The target was a CARD domain-containing protein from Salmonidae: MKRLSCVSTPSSVPHPANTSIPTGQGFINKHRMDLEMRLGLLQPILMCLHHQRVLKDQEREEVVSQPTKTKQIQTLLDMVVKKGARAQDHFYRALKEADPYLVEDLEEKTSCPEQAGV

The starting binder was an antibody Fv, numbered sequentially along each chain: VH: EVQLVESGGDLVKPGGSLKLSCAASGFTFIDYFMSWVRQTPDKRLEWVATIYGNGINTYYPDTVKGRFTISRDNAKNTLYLQMSSLKSEDTAMYYCTRGSDSPEDNPHALDYWGQGTSVTVSS VL: NIMMTQSPSSLAVSAGEKVTMNCKSSQSVLFKEIKIDYLAWYQQKPGQSPKLLIYWASKRYSGVPDRFTGSGSGTDFTLTISSVQTEDLAVYYCHQSKNISRMTFGGGTKLEIK

Structure prediction before any mutation:
């Protein structure tokens, strides 16, 4: 789907306007500020990343040990980005399962920033 | 000791408005998501709102969306529920509840509940 | 929404008996990647607020007696009280929080002691 898919996307048509469906790498880079402000469910994400061996026990503890939620989020995002595309894809999938409405809201702003309902 | 104390419940007429408060103490308020859960006269429990510790992410079921607004003041350790366009089916005991999103202790369950504040919507 | 259905709606037993009550969800409450069911059980005694008993389907909350056992996964869950005591008179609610932006409760099971 073209970048112009937002124009009048029929309800059943794909909309690849932004590499269409973001990868984890594209998603984190594009939404970094919003994620730092709005990410709030760390437990399922950290457990998924640990289960998938993206984070070791010590790295998970490093995130949790940060003194503020904001610093925990920054530390986690920095680690995931540094670890590369596979780690970022696992982060995206974990977040999508844990907080699908946050992901939906961020992706709507990116691909078609219409004020649906507000 | 964790405490949640609700206030502001009252008798109101249909179409009216009411603001509930919940004073929180005994824990680091900003680290927890907070929810309002109501218990109707038939003893059913209904979730009515959630707000993340950041004070930005808010969620509602369709039954109250657009009529209720959850908010928090993290400097005052206080949770709020602004209710408007009240209906008779909003009659319930309203509970302030706490949930954890801590990576080491985050069951997503509501581990503390206040005593509740009663809202009656009646002519 | 994930509908939560509890059965039976009420039951009465003698002290010392075993009680089993069920909770079914219309969709899985399992977080697949980490294999955690976000299913909780609450106890509400007469005149009191609900209190957390079980989280993650089977993990007892702090201070909850061993006689309370949660089991099940996916869509079918059970709360068992191995030897009911008189203070267990309450309504028991199941609750899913797989997505805390769309939490739902079961209708409750009222436990009476003969």
């Amino acid at each position: 789907m073209k970048r112009l898919s937002c124009v009048s996307t029929p309800s059943s048509v794909p909309h690849p306007a932004n590499t269409s469906i973001p990868t984890g790498q594209g998603f984190i880079n594009k939404h970094r500020m919003d994620l730092e402000m709005r990410l709030g469910l760390l437990q399922p994400i950290l457990m998924c990343l640990h289960h998938q061996r993206v984070l070791k026990d010590q790295e998970r503890e490093e995130v949790v040990s940060q003194p503020t939620k904001t610093k925990q989020i920054q530390t986690l995002l920095d680690m995931v980005v540094k670890k590369g595309a596979r780690a970022q894809d696992h982060f995206y999938r974990a977040l999508k399962e844990a907080d699908p409405y946050l992901v939906e809201d961020l992706e709507e702003k990116t691909s078609c920033p219409e004020q649906a309902g507000v | 000791e964790v405490q949640l104390v609700e206030s502001g419940g009252d008798l109101v007429k249909p179409g009216g408005s009411l603001k509930l408060s919940c004073a929180a103490s005994g824990f680091t308020f900003i680290d927890y998501f907070m929810s309002w859960v109501r218990q109707t006269p038939d003893k059913r429990l209904e979730w009515v709102a959630t707000i993340y510790g950041n004070g930005i992410n808010t969620y509602y079921p369709d039954t109250v969306k657009g009529r209720f607004t959850i908010s928090r003041d993290n400097a005052k350790n206080t949770l709020y529920l602004q209710m408007s366009s009240l209906k008779s089916e909003d009659t319930a005991m309203y509970y302030c509840t706490r949930g954890s999103d801590s990576p080491e202790d985050n069951p997503h369950a509501l581990d503390y509940w206040g005593q509740g504040t009663s809202v009656t919507v009646s002519s | 929404n994930i509908m939560m259905t509890q059965s039976p709606s009420s039951l009465a037993v003698s002290a010392g008996e075993k009680v089993t009550m069920n909770c079914k969800s219309s969709q899985s409450v399992l977080f697949k990647e980490i294999k955690i069911d976000y299913l909780a059980w609450y106890q509400q005694k007469p005149g009191q607020s609900p209190k957390l008993l079980i989280y993650w389907a089977s993990k007892r909350y702090s201070g909850v007696p061993d006689r309370f056992t949660g089991s099940g996964s996916g869509t079918d869950f059970t709360l068992t009280i191995s030897s009911v005591q008189t203070e267990d008179l309450a309504v028991y609610y199941c609750h899913q929080s797989k997505n805390i932006s769309r939490m739902t409760f079961g209708g409750g099971t009222k436990l009476e002691i003969k």

All structures and all shifts in binding were predicted by computation, and none was confirmed by measurement.

## Candidate 1

Light-chain L30M and R102G came together. In CDR-L1, L30 had only grazed target E97, while R102 in CDR-L3 had packed against target Y101 and hydrogen-bonded to it. The pair was flagged as probably binding far more loosely than the starting design, which remained the running best. No reliable pose emerged, so neither change could be singled out, although glycine had no side chain to offer target Y101.

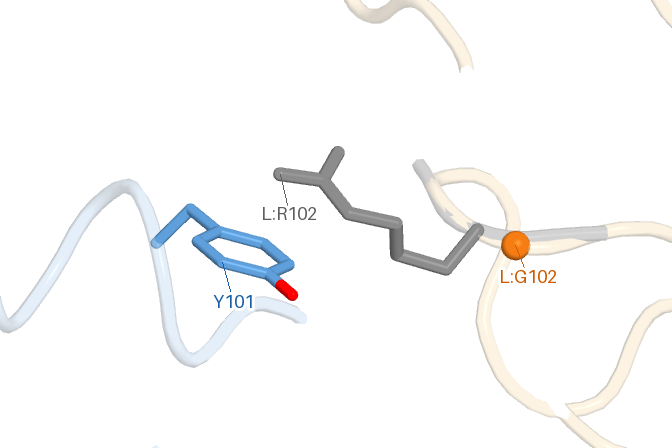
Light-chain R102G beside target Y101, with the old side chain gray, the new residue orange and the target blue. The close-ups each come from a single predicted structure, whose polar contacts are dashed; some don't hold up in repeat predictions, and the text doesn't count them.

## Candidate 2

Heavy-chain N106F altered a CDR-H3 residue with no stable target contact. It came with light-chain E33Q in CDR-L1, where glutamate had touched target C48 and hydrogen-bonded to H51 and Q52. With both in place, the target was predicted to be engaged far better, and this became the running best.

The new ring lay against target Q43, P44 and M47. The glutamine kept target C48 and hydrogen-bonded to E97 and the backbone of R93. Covering a largely nonpolar helical patch and removing a negative charge near target E97 may both have helped.

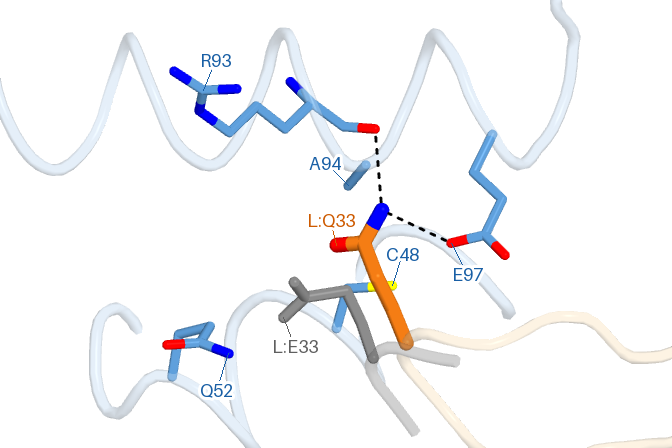
Light-chain E33Q among target C48, Q52, R93, A94 and E97.

## Candidate 3

Heavy-chain Y59N replaced a CDR-H2 tyrosine that had rested against target Y101. Predicted binding was far worse than that of the running best, and tyrosine stayed. Asparagine made no lasting contact, probably because it was too short to span the gap.

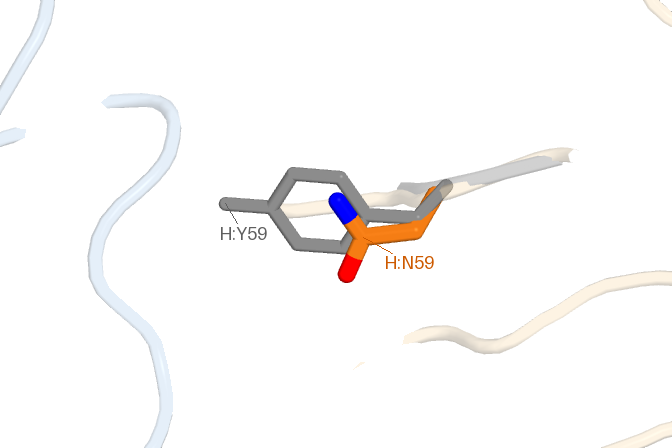
Heavy-chain Y59N, with the old binder laid onto the new pose and no target residue near enough to draw.

## Candidate 4

Light-chain K32E and N99L were paired. K32 had hydrogen-bonded through its backbone to target E97, and N99 in CDR-L3 had leaned on target P100. Modelled binding improved, and both changes were carried forward.

Both contacts persisted, and light-chain S101 now met target Y101. Leucine may have suited the nonpolar proline ring better, but the contacts did not reveal which change mattered.

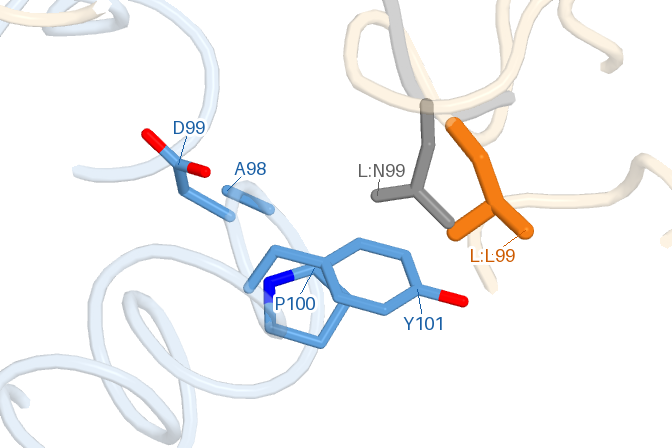
Light-chain N99L beside target A98, D99, P100 and Y101.

## Candidate 5

Light-chain Q33M replaced the glutamine that touched target C48 and hydrogen-bonded to R93 and E97. It was flagged as probably looser than the running best and was dropped. Methionine lay against target C48, R93 and A94 without the hydrogen bonds, suggesting that nonpolar contact could not stand in for them.

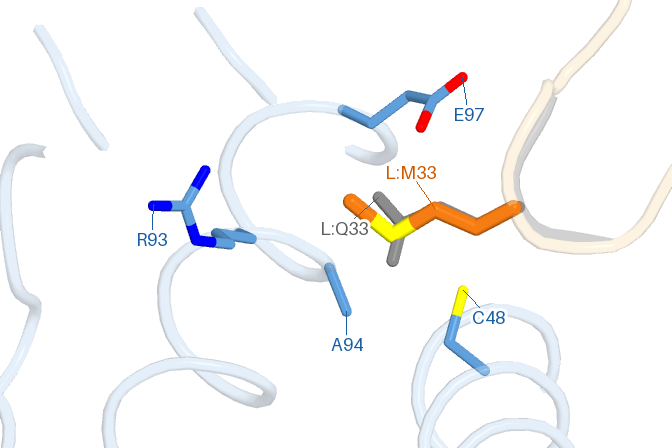
Light-chain Q33M among target C48, R93, A94 and E97.

## Candidate 6

Light-chain I100L changed a CDR-L3 residue seated against target L41. With leucine in place, the target was predicted to be engaged less well, so isoleucine was retained. Leucine reached the same residue, and the contacts left the decline unexplained.

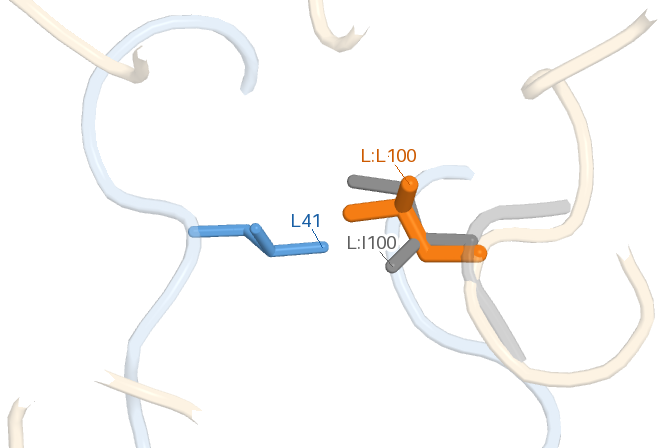
Light-chain I100L beside target L41.

## Candidate 7

Light-chain F31H altered the CDR-L1 ring lodged among target P44, C48, E97 and A98. Computed binding was far worse than that of the running best, and the change was discarded. Histidine kept only target E97, and light-chain Q33 lost its backbone hydrogen bond to that residue. The smaller, more polar ring seemed unable to bridge the two helices.

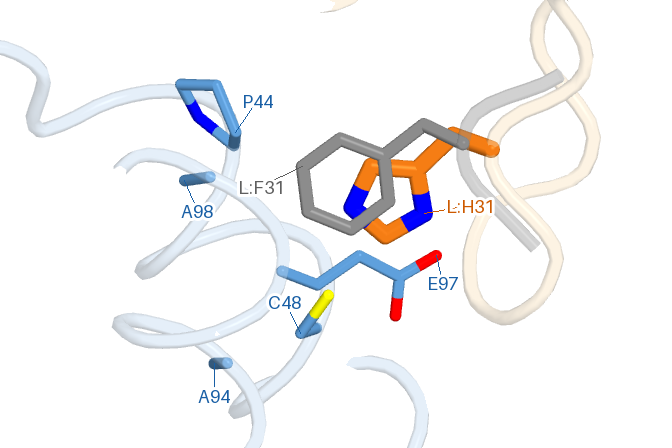
Light-chain F31H among target P44, C48, A94, E97 and A98.

## Candidate 8

Heavy-chain N57T replaced a CDR-H2 asparagine that had lain against target R38 and hydrogen-bonded to its backbone. Predicted binding improved, giving a new running best.

Threonine kept the hydrogen bond but not the packing. Heavy-chain F33 and Y59 gained packing against target L41 and D99, respectively, while other contacts with target R38, D99 and P100 lapsed. The interface may have settled more favorably, but no single contact explained the gain.

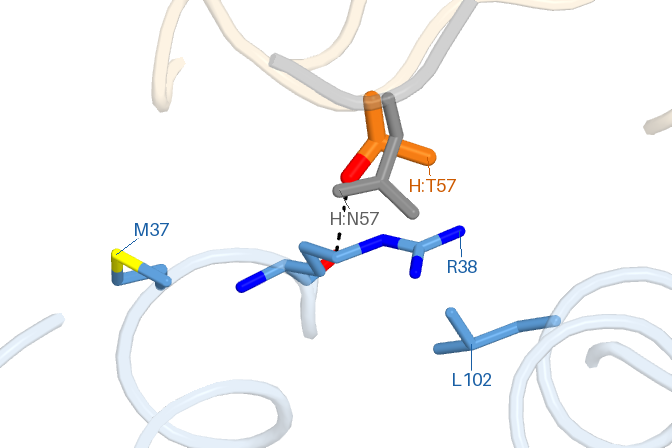
Heavy-chain N57T near target M37, R38 and L102.

## Candidate 9

Heavy-chain F106L exchanged the ring covering target Q43, P44 and M47 for a smaller side chain. It was flagged as probably looser and was not kept. Leucine found no stable contact, and heavy-chain H108 and light-chain I34 both lost target P44. Hydrophobicity without the ring's reach was apparently insufficient.

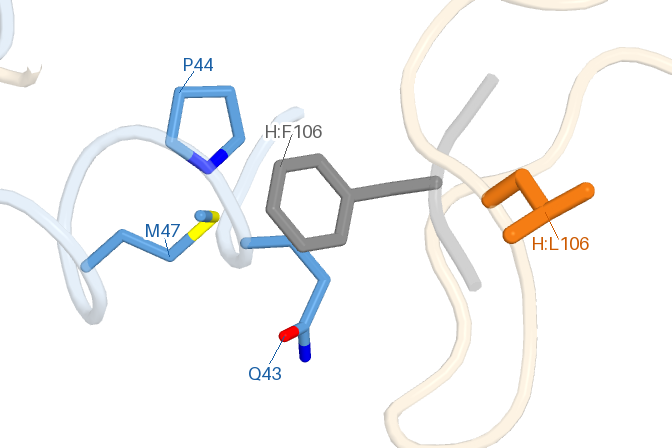
Heavy-chain F106L beside target Q43, P44 and M47.

## Candidate 10

Heavy-chain S102F accompanied light-chain F31Y. The CDR-H3 serine had only brushed target Q43, whereas F31 had contacted target P44, C48, E97 and A98. With both changes in place, modelled engagement was far worse, and the running best stood.

Heavy-chain F102 still only brushed the target, the tyrosine lost target C48, and heavy-chain D101 lost some contact with target Q43 and K69. Either the added hydroxyl or the bulk beside heavy-chain D101 could have been responsible.

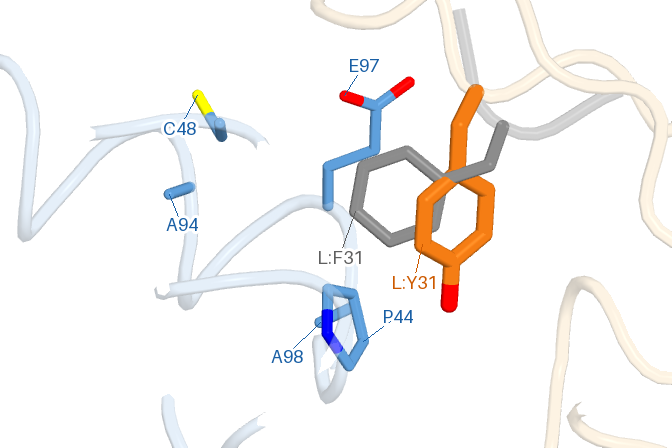
Light-chain F31Y among target P44, C48, A94, E97 and A98.

## Candidate 11

Heavy-chain Y59H replaced a tyrosine that by now packed against and hydrogen-bonded to target D99. Predicted binding was worse than that of the running best, so tyrosine remained. Histidine scarcely reached target D99, suggesting, as asparagine had, that this position needed length.

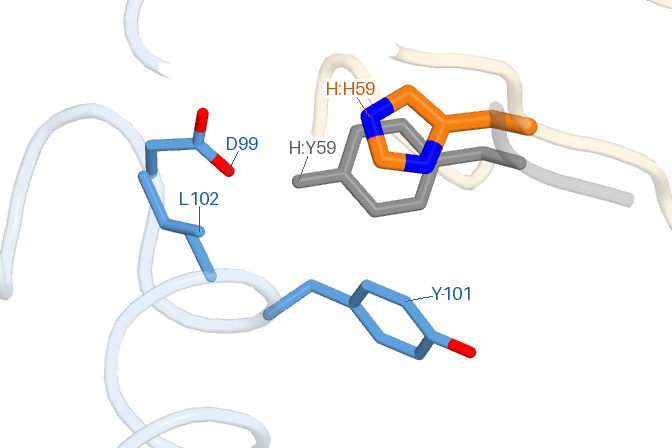
Heavy-chain Y59H near target D99, Y101 and L102.

## Candidate 12

Heavy-chain S102H was combined with light-chain F31Y, again replacing the serine skirting target Q43 and the ring between the target helices. Computed binding worsened, and neither change was adopted.

Histidine stayed at the fringe of target Q43. Tyrosine hydrogen-bonded to the backbones of target A94 and A98 but again lost C48, and heavy-chain D101 again lost its backbone bond to target K69. Two declines cast suspicion on the tyrosine, although it was not tested alone.

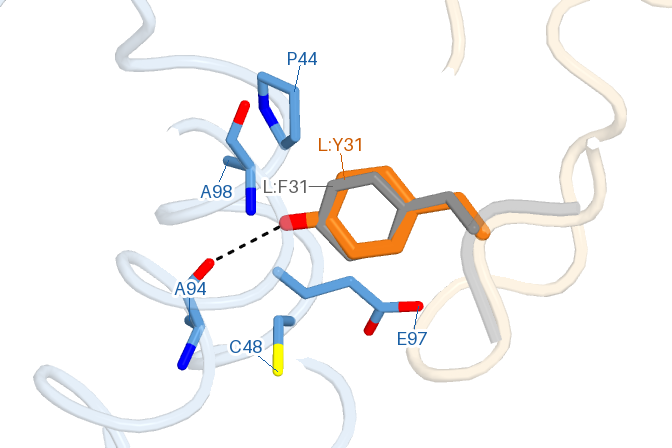
Light-chain F31Y with target P44, C48, A94, E97 and A98 around it.

## Candidate 13

Heavy-chain S102R alone replaced the serine at the edge of target Q43. It was flagged as probably indistinguishable from the running best and was not carried forward. Arginine likewise made only glancing contact, so the position seemed able to hold a long, flexible side chain without profiting from it.

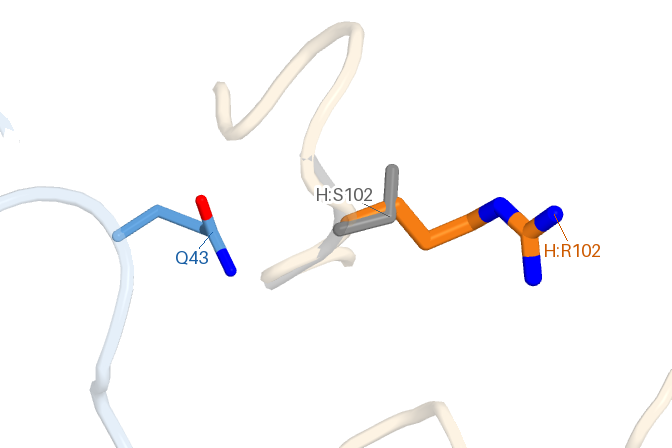
Heavy-chain S102R beside target Q43.

## Candidate 14

Light-chain Q33R changed the glutamine that packed against target C48 and R93 and hydrogen-bonded to R93 and E97. With arginine in place, the target was predicted to be engaged about as well, and glutamine stayed.

Arginine kept the packing and formed a salt bridge with target E97, but lost the hydrogen bonds and brought its positive charge close to target R93. These effects plausibly cancelled.

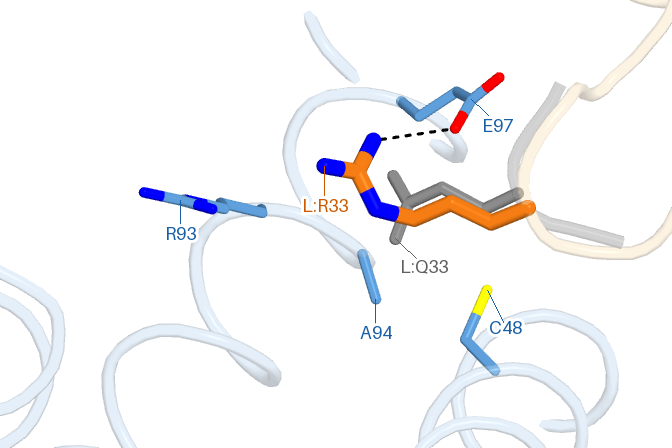
Light-chain Q33R among target C48, R93, A94 and E97.

## Candidate 15

Heavy-chain F106I and H108M both lay in CDR-H3. The phenylalanine had covered target Q43, P44 and M47, and the histidine had touched target L41 and P44. Modelled binding was worse than that of the running best, and the pair was set aside.

Methionine preserved the histidine's contacts, whereas isoleucine had no steady hold on the target. As with leucine earlier, the missing phenyl ring was the likely cause, though a cost from methionine could not be excluded.

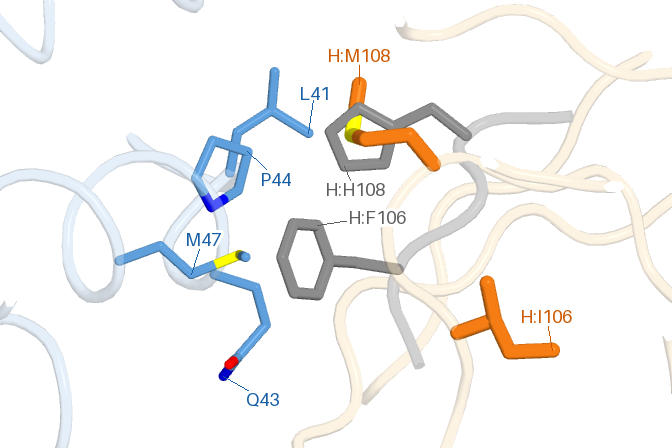
Heavy-chain F106I and H108M near target L41, Q43, P44 and M47.

## Candidate 16

Heavy-chain T57D came with heavy-chain P107H. The threonine had hydrogen-bonded to the backbone of target R38, and the CDR-H3 proline had made no persistent contact. Predicted binding worsened, and both changes were rejected.

Aspartate formed a salt bridge with target R38, while histidine found no partner. Heavy-chain Y59 lost target D99, and heavy-chain D101 lost its backbone bond to target K69. Those losses, or a CDR-H3 made more flexible without proline, may have outweighed the salt bridge.

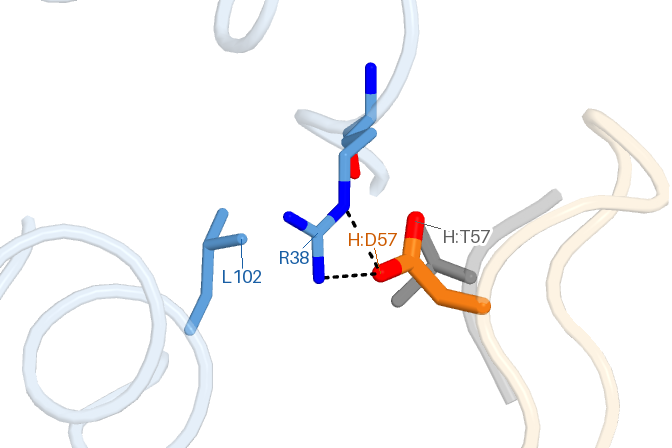
Heavy-chain T57D near target R38 and L102.

## The overall best

Candidate 8 was the overall best, carrying heavy-chain N57T and N106F with light-chain K32E, E33Q and N99L. Its interface was modelled with confidence, and it was predicted to bind far better than the starting design.

Its sequence was: VH: EVQLVESGGDLVKPGGSLKLSCAASGFTFIDYFMSWVRQTPDKRLEWVATIYGNGITTYYPDTVKGRFTISRDNAKNTLYLQMSSLKSEDTAMYYCTRGSDSPEDFPHALDYWGQGTSVTVSS VL: NIMMTQSPSSLAVSAGEKVTMNCKSSQSVLFEQIKIDYLAWYQQKPGQSPKLLIYWASKRYSGVPDRFTGSGSGTDFTLTISSVQTEDLAVYYCHQSKLISRMTFGGGTKLEIK

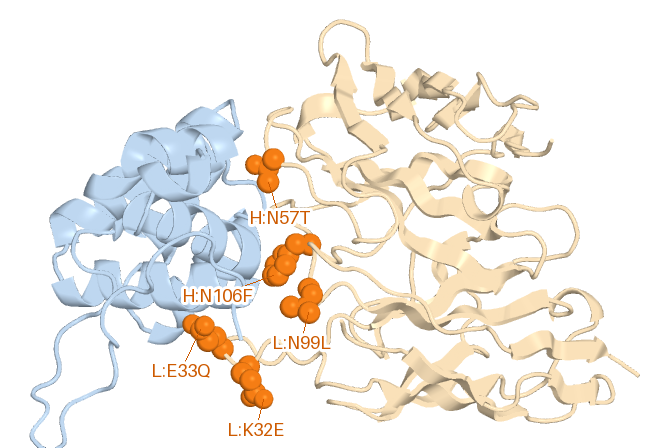
The final complex, with the target pale blue, the binder pale orange and the side chains that differ from the start as orange spheres.

## What the target favored

The predictions favored phenylalanines around target P44: heavy-chain F106 reaching target Q43 and M47, and light-chain F31 bridging to target C48, E97 and A98. They also favored tyrosine at heavy-chain 59, long enough to reach target D99 or Y101, and a polar partner for target E97 at light-chain 33, where glutamine and arginine served about equally.

Threonine was preferred to asparagine at heavy-chain 57, against the backbone of target R38, and isoleucine to leucine at light-chain 100, against target L41. Light-chain E32 and L99 were supported only as a pair. Heavy-chain Y52, N54 and D101 supplied further polar contacts but were never varied, while heavy-chain 102 offered no evident gain.

The predictions argued against shrinking the rings at heavy-chain 59 and 106, making light-chain 31 more polar, or making light-chain 33 nonpolar. New hydrogen bonds or salt bridges were no assurance of better predicted binding when established contacts were lost along the way.